# Mutating an antibody against an Smr domain-containing protein

The target is an Smr domain-containing protein from unclassified Chloroflexota: MRRKQRSKTLPSVIRTGIYSSESAGLELDLHRLTIDEALPKVDQFLYDAYVSRVYSVRIVHGKGTGVLRSAVRGYLPQHHLVKSFRLAGREEGGVGVTIVKLVDK

The starting antibody Fv, numbered sequentially along each chain, is: VH: EVQLVESGGGLVQPGGSLRLSCAASGFTISDYKIHWVRQAPGKGLEWVASINIRFGIKYYADSVKGRFTISADTSKNTAYLQMNSLRAEDTAVYYCARNKKDLRLDYWGQGTLVTVSS VL: DIQMTQSPSSLSASVGDRVTITCRASQSIVEFLAWYQQKPGKAPKLLIYSADTLQSGVPSRFSGSRSGTDFTLTISSLQPEDFATYYCQQSGGYKWTFGQGTKVEIK

Predicted starting complex, target first:
């Protein structure tokens, strides 16, 4: 069961909005961040989303050289709140975006 | 056999610095998170800091942020806690402990005493 | 930060008694709570993790349970070696916190 997002718990780099037919959730934009800057923000973003009862989120890492994308996607399996993740489809922002599903119990 | 051994504690004046070491054996620390937990004399346990060594993700309790730095040297299989600008309230036994994905501190060191006193 | 309110602060009980210790989290931590036992002069020892999973080598008289943000450690039949201080610890947030501890004294 999907629950409504509470408005006060969003991180400073998070944008909200409707991005696809399946997802109206939180987004974290990692453009122009180094890996060392990005991974702690990803980690905190997942906790903040979970506390806000948002269980499907978007991480924007870009296409570029793929370095940031690979670092983020290598980290996600280590996080205990992550249930699954996949690259976004064409209508969801494309391969510059990773969709993350969180545990919901 | 899994083992964690802390060292580097001692007596130091307020404003001073110490570096604690947490030497690990029986496992590779880069596969784990390392935590520092302290206990002031006669008091309860207080979480201090953590490091996810493989990914370089570090967290600190508000009471130590800006003064303490957690780090690791994977070639020595050792984690560190650099403690600067020490205060009397930092007096405690400092433990290191590990966890993996399941969020349990399953192994702890014996602790090392830090005393901050004039 | 997630606060853990542990009760009682201390208790006295007889060998064979059922002992219950409670922790309440200030917000949801799902099942990410552990219980530790600490004897004087020793490092803490893990008893229970994920709210109700018994750590290997821990006697079955120890059990954990969860109801929402309320967590309970139960010792079904207190033994002399169970004299110790017990701590809960949450790992639901990125900063971890412990309860203040419960000292269990044998009458």
């Amino acid at each position: 069961m999907r629950r409504k997002q509470r408005s006060k718990t969003l991180p400073s780099v998070i944008r909200t909005g409707i991005y696809s037919s399946e997802s109206a959730g939180l987004e974290l934009d990692l453009h122009r961040l180094t890996i060392d800057e990005a991974l702690p923000k990803v980690d905190q973003f997942l906790y903040d989303a979970y506390v806000s009862r948002v269980y499907s989120v978007r991480i924007v890492h870009g296409k570029g050289t793929g370095v940031l994308r690979s670092a983020v996607r290598g980290y996600l399996p280590q996080h205990h709140l992550v249930k699954s993740f996949r690259l976004a489809g064409r209508e969801e922002g494309g391969v510059g975006v990773t969709i993350v599903k969180l545990v919901d119990k | 056999e899994v083992q964690l051994v802390e060292s580097g504690g001692g007596l130091v004046q307020p404003g001073g610095s110490l570096r604690l070491s947490c030497a690990a054996s029986g496992f590779t620390i880069s596969d784990y998170k390392i935590h520092w937990v302290r206990q002031a004399p006669g008091k309860g346990l207080e979480w201090v800091a953590s490091i996810n060594i493989r990914f370089g993700i570090k967290y600190y309790a508000d009471s130590v942020k800006g003064r303490f730095t957690i780090s690791a040297d994977t070639s020595k299989n050792t984690a560190y806690l650099q403690m600067n600008s020490l205060r009397a309230e930092d007096t405690a036994v400092y433990y290191c402990a590990r966890n993996k994905k399941d969020l349990r501190l399953d192994y702890w060191g014996q602790g090392t005493l830090v005393t901050v006193s004039s | 930060d997630i606060q853990m309110t542990q009760s009682p602060s201390s208790l006295s009980a007889s060998v064979g008694d059922r002992v219950t210790i409670t922790c309440r989290a200030s917000q949801s931590i799902v099942e990410f709570l552990a219980w530790y036992q600490q004897k004087p002069g020793k490092a803490p020892k893990l008893l229970i993790y994920s709210a109700d999973t018994l750590q290997s080598g821990v006697p079955s008289r120890f059990s954990g349970s969860r109801s929402g943000t309320d967590f309970t450690l139960t010792i079904s039949s207190l033994q002399p070696e169970d004299f110790a201080t017990y701590y809960c610890q949450q790992s639901g947030g990125y900063k971890w916190t412990f309860g203040q501890g419960t000292k269990v004294e044998i009458k």

The structures and binding effects described here may be plausible, but all are computed predictions rather than measurements.

## Round 1: heavy Y59H and light Y94F

Heavy Tyr59, in CDR-H2, hydrogen-bonds to target Asp43 and packs against it and Gln44. Light Tyr94, in CDR-L3, rests on target Gln44 and Tyr47.

The predicted effect is negative, so the starting design remains the running best. No reliable pose emerges, though the shorter histidine may struggle to reach target Asp43.

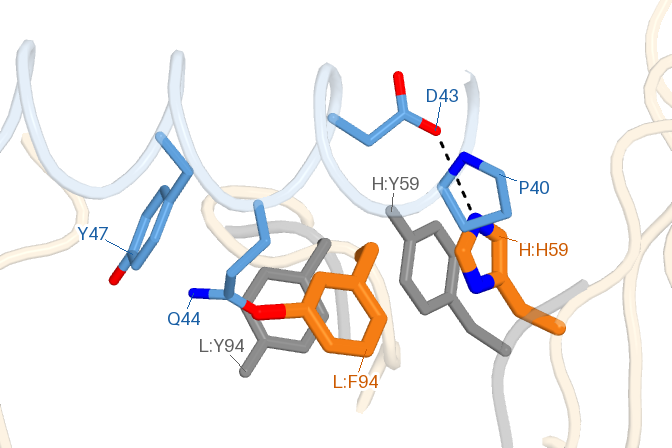
Light Y94F and heavy Y59H near target Pro40, Asp43, Gln44 and Tyr47, with old side chains gray, new ones orange and target residues blue. In every panel, a dashed line is a polar contact in that particular model; a bond that most other predictions lack is treated as absent in the text.

## Round 2: heavy L103Q and light G92Y

Heavy Leu103, in CDR-H3, lies against target His80, while light Gly92 only grazes target Tyr47.

The pair is predicted to be tolerated, leaving the running best unchanged. Heavy Gln103 hydrogen-bonds to target His80, and light Tyr92 reaches target Tyr50, His80, Leu81 and Val103. Lost contacts with target Gln44 and Pro77 may cancel these gains.

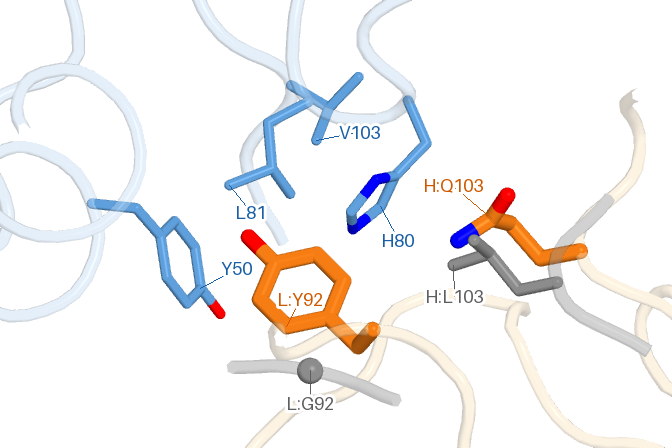
Light G92Y and heavy L103Q with target Tyr50, His80, Leu81 and Val103.

## Round 3: heavy F55K and light G93S

Heavy Phe55 covers target Leu39, Gly74, Tyr75 and Gln78. Light Gly93 brushes target Tyr47.

This variant is expected to be a much weaker binder and is dropped. Its placement is uncertain, but a charged lysine seems a poor substitute for a ring on this largely nonpolar patch.

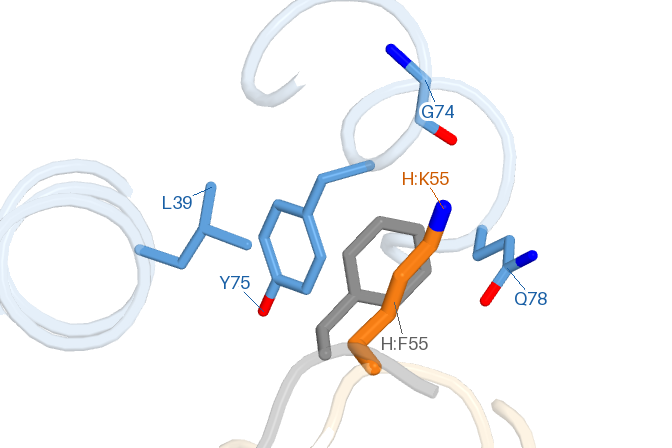
Heavy F55K beside target Leu39, Gly74, Tyr75 and Gln78.

## Round 4: heavy I57G and light Y94L

Heavy Ile57 sits on target Leu39 and Tyr75, and light Tyr94 on target Gln44 and Tyr47.

Together the mutations are predicted to be very damaging, and neither is kept. There is no dependable pose, although glycine removes the side chain that supplied the hydrophobic packing at heavy position 57.

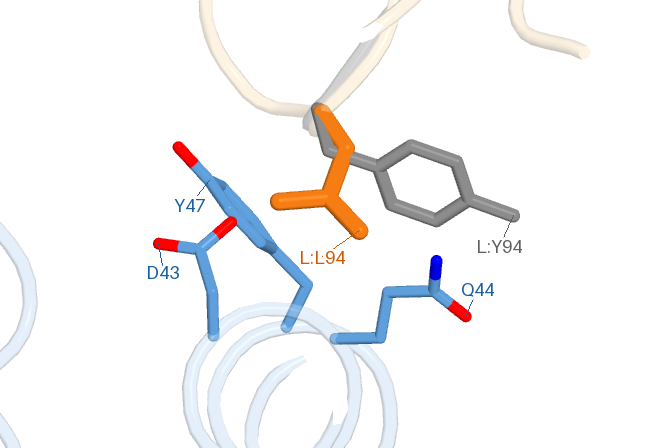
Light Y94L, overlaid on the earlier pose, near target Asp43, Gln44 and Tyr47.

## Round 5: light S91G and Y94N

Light Ser91 makes only glancing contact with target His80. Light Tyr94 still leans on target Gln44 and Tyr47.

The predicted effect is positive, and both mutations enter the running best. Light Gly91 has no lasting contact, but light Asn94 hydrogen-bonds to target Gln44, perhaps because a compact amide pairs well with another amide. In CDR-L1, light Ser28 and Glu31 gain hydrogen bonds to target Tyr47 and Tyr50, respectively.

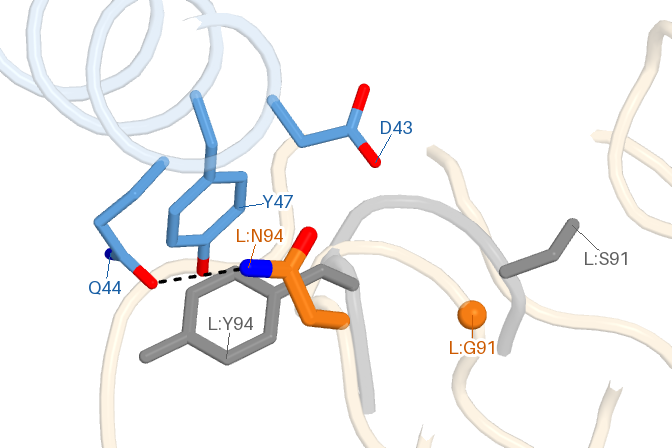
Light Y94N and S91G with target Asp43, Gln44 and Tyr47.

## Round 6: heavy K101S and light V30Y

Heavy Lys101 hydrogen-bonds to the backbone of target Pro77 and packs against target His80. Light Val30 nestles against target Tyr50 and Val51.

A much weaker binder is expected, so the running best stands. Without a trustworthy pose the cause is unclear: serine may lack lysine's reach, or tyrosine may crowd a site suited to valine.

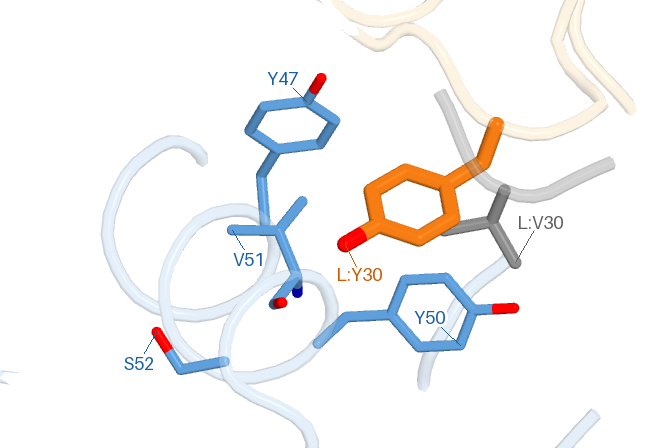
Light V30Y near target Tyr47, Tyr50, Val51 and Ser52.

## Round 7: heavy I57Y and light G92A

Heavy Ile57 contacts target Leu39 and Tyr75, whereas light Gly92 barely reaches target Tyr47.

The predicted effect is strongly negative, and the pair is discarded. Yet heavy Tyr57 adds packing on target Pro40 and Asp43, and light Ala92 meets target Tyr50 and His80. Heavy Phe55 loses target Gly74, hinting at crowding by the new ring, but the contacts hardly explain so large a drop.

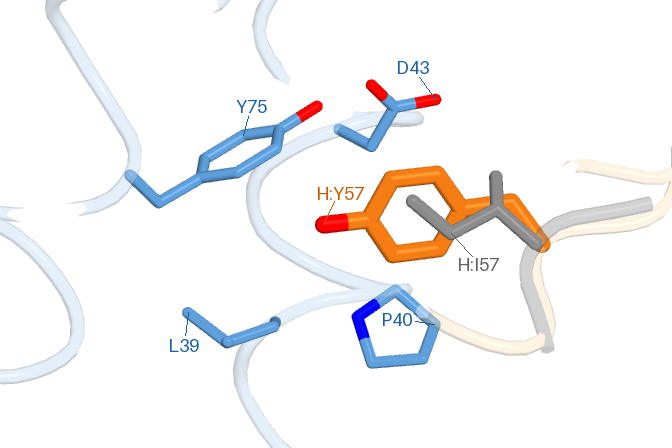
Heavy I57Y with target Leu39, Pro40, Asp43 and Tyr75, the old binder overlaid on the new pose.

## Round 8: heavy N99S and light S28L

Heavy Asn99 has no persistent target contact. Light Ser28 makes a backbone hydrogen bond to target Tyr47.

The combination is predicted to be advantageous and becomes the running best. Heavy Ser99 also lacks steady contact, and light Leu28 only skims target Tyr47 and Val51, so the benefit may be indirect. Light Glu31 and Phe32 gain packing on target Tyr50 and Tyr47, respectively, and heavy Ile57 on target Pro40. Meanwhile, light Asn94 loses its hydrogen bond and heavy Phe55 leaves target Leu39.

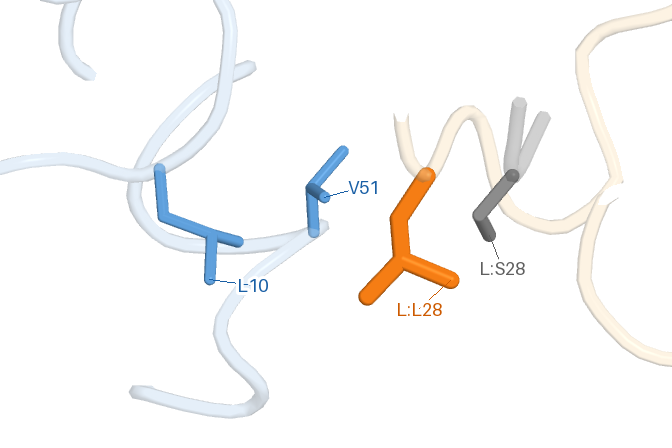
Light S28L near target Leu10 and Val51.

## Round 9: heavy R54Y and F55K

Heavy Arg54 grazes target Gln78, while heavy Phe55 lies across target Gly74, Tyr75 and Gln78.

These mutations are predicted to be highly damaging and are set aside. Heavy Tyr54 packs on target Gln78. Heavy Lys55 retains target Tyr75 and Gln78 but loses Gly74, suggesting that a flexible chain covers this surface less well than a flat ring.

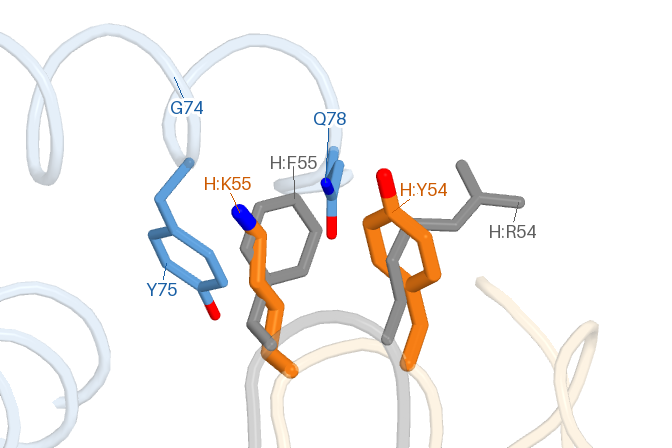
Heavy F55K and R54Y with target Gly74, Tyr75 and Gln78.

## Round 10: heavy N52D and K101Y

Heavy Asn52 lightly touches target Tyr75, and heavy Lys101 rests against target His80.

The variant is expected to bind far more weakly than the running best and is not retained. No convincing pose is found. Both mutations make the binder's charge more negative, which might be unwelcome near acidic target Asp43.

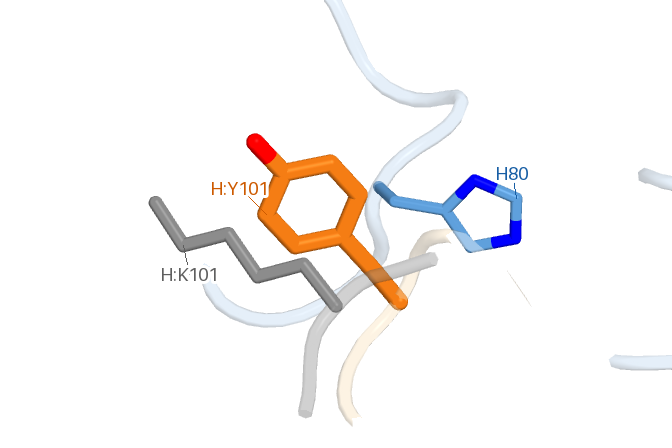
Heavy K101Y, overlaid on the earlier pose, beside target His80.

## Round 11: light I29F and E31I

Light Ile29 brushes target Tyr47. Light Glu31 packs against and hydrogen-bonds to target Tyr50, and forms a salt bridge with target Lys105.

Here the predicted effect is negative, so the running best holds. The pose shifts, with light Phe29 on target Tyr50 and Val51 and light Ile31 against target Lys105. Isoleucine cannot reproduce glutamate's polar bonds, and light Val30 and Phe32 also lose packing, either of which could contribute.

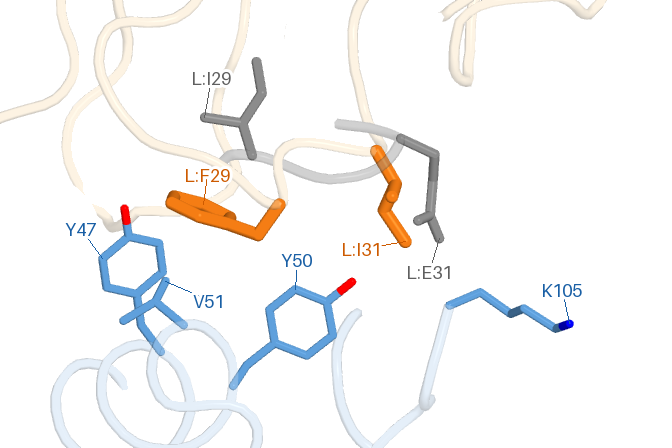
Light E31I and I29F with target Tyr47, Tyr50, Val51 and Lys105, the old binder overlaid on the new pose.

## Round 12: heavy R54T and light I29Y

Heavy Arg54 and light Ile29 make marginal contacts with target Gln78 and Tyr47, respectively.

A weaker binder is expected, and neither mutation carries forward. Heavy Thr54 has no steady partner, while light Tyr29 packs on target Tyr50, Val51 and Arg53, hydrogen-bonding to the last. The pose shifts again, parting light Val30 from target Val51 and light Phe32 from target Tyr47. A ring at light position 29 may displace its neighbors.

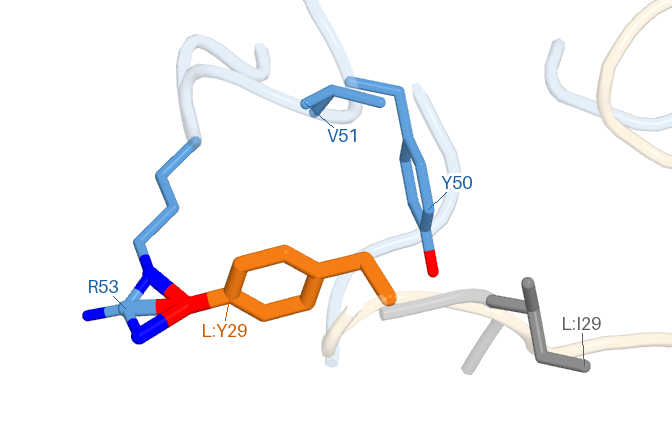
Light I29Y with target Tyr50, Val51 and Arg53, the old binder overlaid on the new pose.

## Round 13: light Q27Y and F32K

Light Gln27 has no stable contact, whereas light Phe32 spans target Tyr47, Tyr50, His80 and Leu81.

The pair is predicted to be severely damaging and is rejected. Light Tyr27 scarcely meets target Tyr47, light Lys32 keeps only target His80, and light Glu31 loses target Tyr50. Removing the ring from this aromatic cluster is the likelier cause.

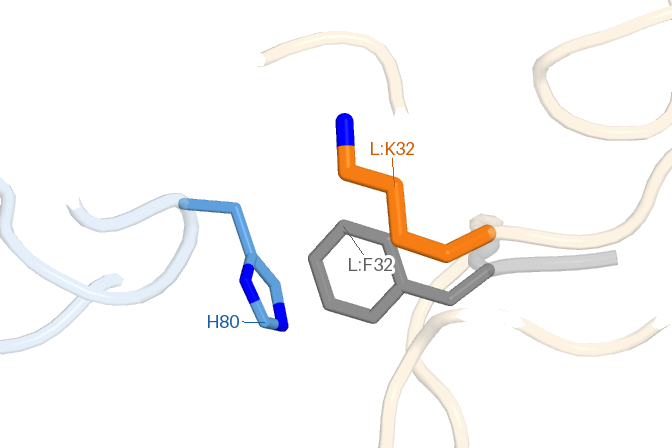
Light F32K beside target His80, the old binder overlaid on the new pose.

## Round 14: heavy I57M and D102N

Heavy Ile57 now packs on target Leu39, Pro40 and Tyr75. Heavy Asp102 makes no consistent contact.

This design is expected to be a stronger binder and takes over as the running best. Heavy Met57 keeps target Leu39 and Tyr75, though not Pro40, and heavy Asn102 packs on target His80. Methionine's flexibility may improve the fit, or a neutral amide may approach the target more easily than a charged carboxylate.

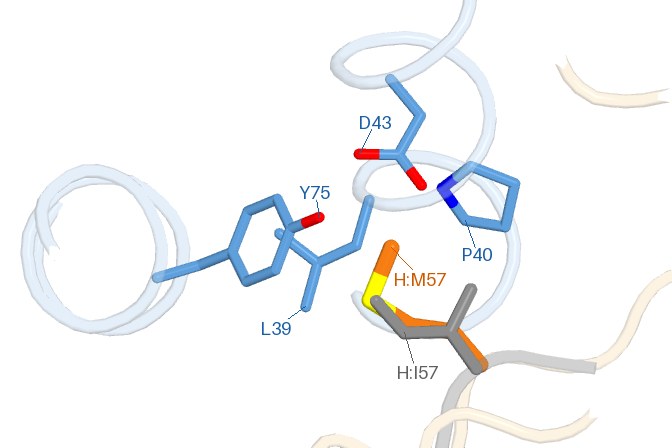
Heavy I57M with target Leu39, Pro40, Asp43 and Tyr75.

## Round 15: heavy F55K and light N94Y

Heavy Phe55 rests on target Gly74, Tyr75 and Gln78. Light Asn94 now hydrogen-bonds to the backbone of target Pro40, and both packs on target Gln44 and bonds to it through its own backbone.

The predicted effect is sharply negative, leaving the running best in place. No pose is credible. Every variant carrying heavy F55K fares much worse, but restoring the bulky light Tyr94 may also contribute.

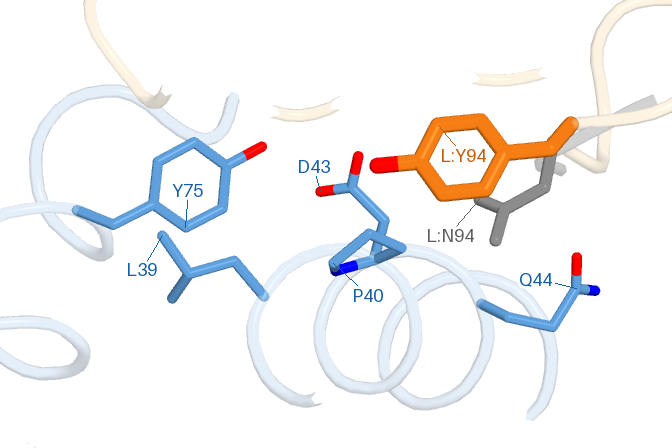
Light N94Y, overlaid on the earlier pose, near target Leu39, Pro40, Asp43, Gln44 and Tyr75.

## Round 16: light L28Q and G93L

Light Leu28 now packs against target Val51, and light Gly93 skims target Gln44 and Tyr47.

The mutations are predicted to be very damaging and are not adopted. Light Gln28 still touches target Val51. Light Leu93 meets target Asp43, while light Asn94 loses its hydrogen bonds and packing, suggesting that the added bulk disturbs the loop.

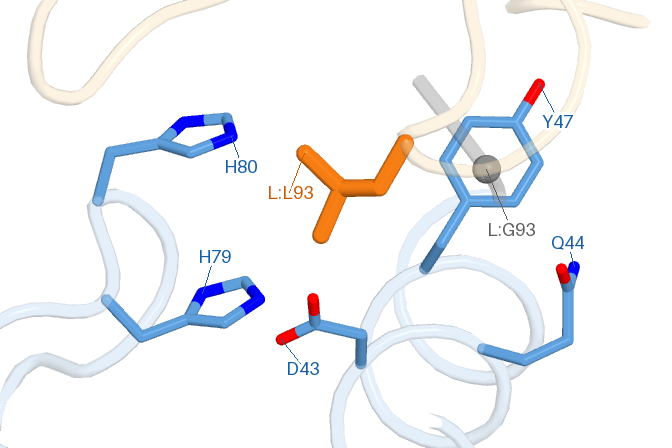
Light G93L with target Asp43, Gln44, Tyr47, His79 and His80.

## The resulting design and the target's preferences

The overall best comes from round 14 and carries heavy I57M, N99S and D102N with light S28L, S91G and Y94N. It has a confidently modelled interface and is expected to be a much stronger binder than the start.

Its sequence is: VH: EVQLVESGGGLVQPGGSLRLSCAASGFTISDYKIHWVRQAPGKGLEWVASINIRFGMKYYADSVKGRFTISADTSKNTAYLQMNSLRAEDTAVYYCARSKKNLRLDYWGQGTLVTVSS VL: DIQMTQSPSSLSASVGDRVTITCRASQLIVEFLAWYQQKPGKAPKLLIYSADTLQSGVPSRFSGSRSGTDFTLTISSLQPEDFATYYCQQGGGNKWTFGQGTKVEIK

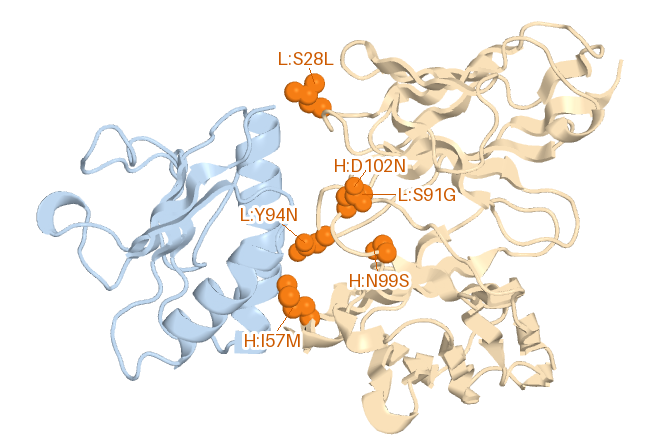
The final complex, with the target pale blue, the binder pale orange and side chains that differ from the start as orange spheres.

Because mutations come in pairs, individual preferences are inferences. The predictions favor hydrophobic cover on two patches. On the first, heavy Phe55 lays a ring over target Gly74, Tyr75 and Gln78, beside aliphatic heavy Met57 on target Leu39 and Tyr75. On the second, light Phe32 joins target Tyr47, Tyr50, His80 and Leu81, with light Leu28 and Val30 against target Val51.

The favored polar partners are heavy Tyr59 for target Asp43, compact light Asn94 for target Pro40 and Gln44, light Glu31 for target Tyr50, and heavy Lys101 and Asn102 beside target His80.

The predictions discourage lysine in place of either phenylalanine, glycine or tyrosine at heavy 57, replacing heavy Lys101, rings at light 29 or 30, and replacing light Gly93. Extra contacts bring no predicted gain here when they displace those already holding the interface together.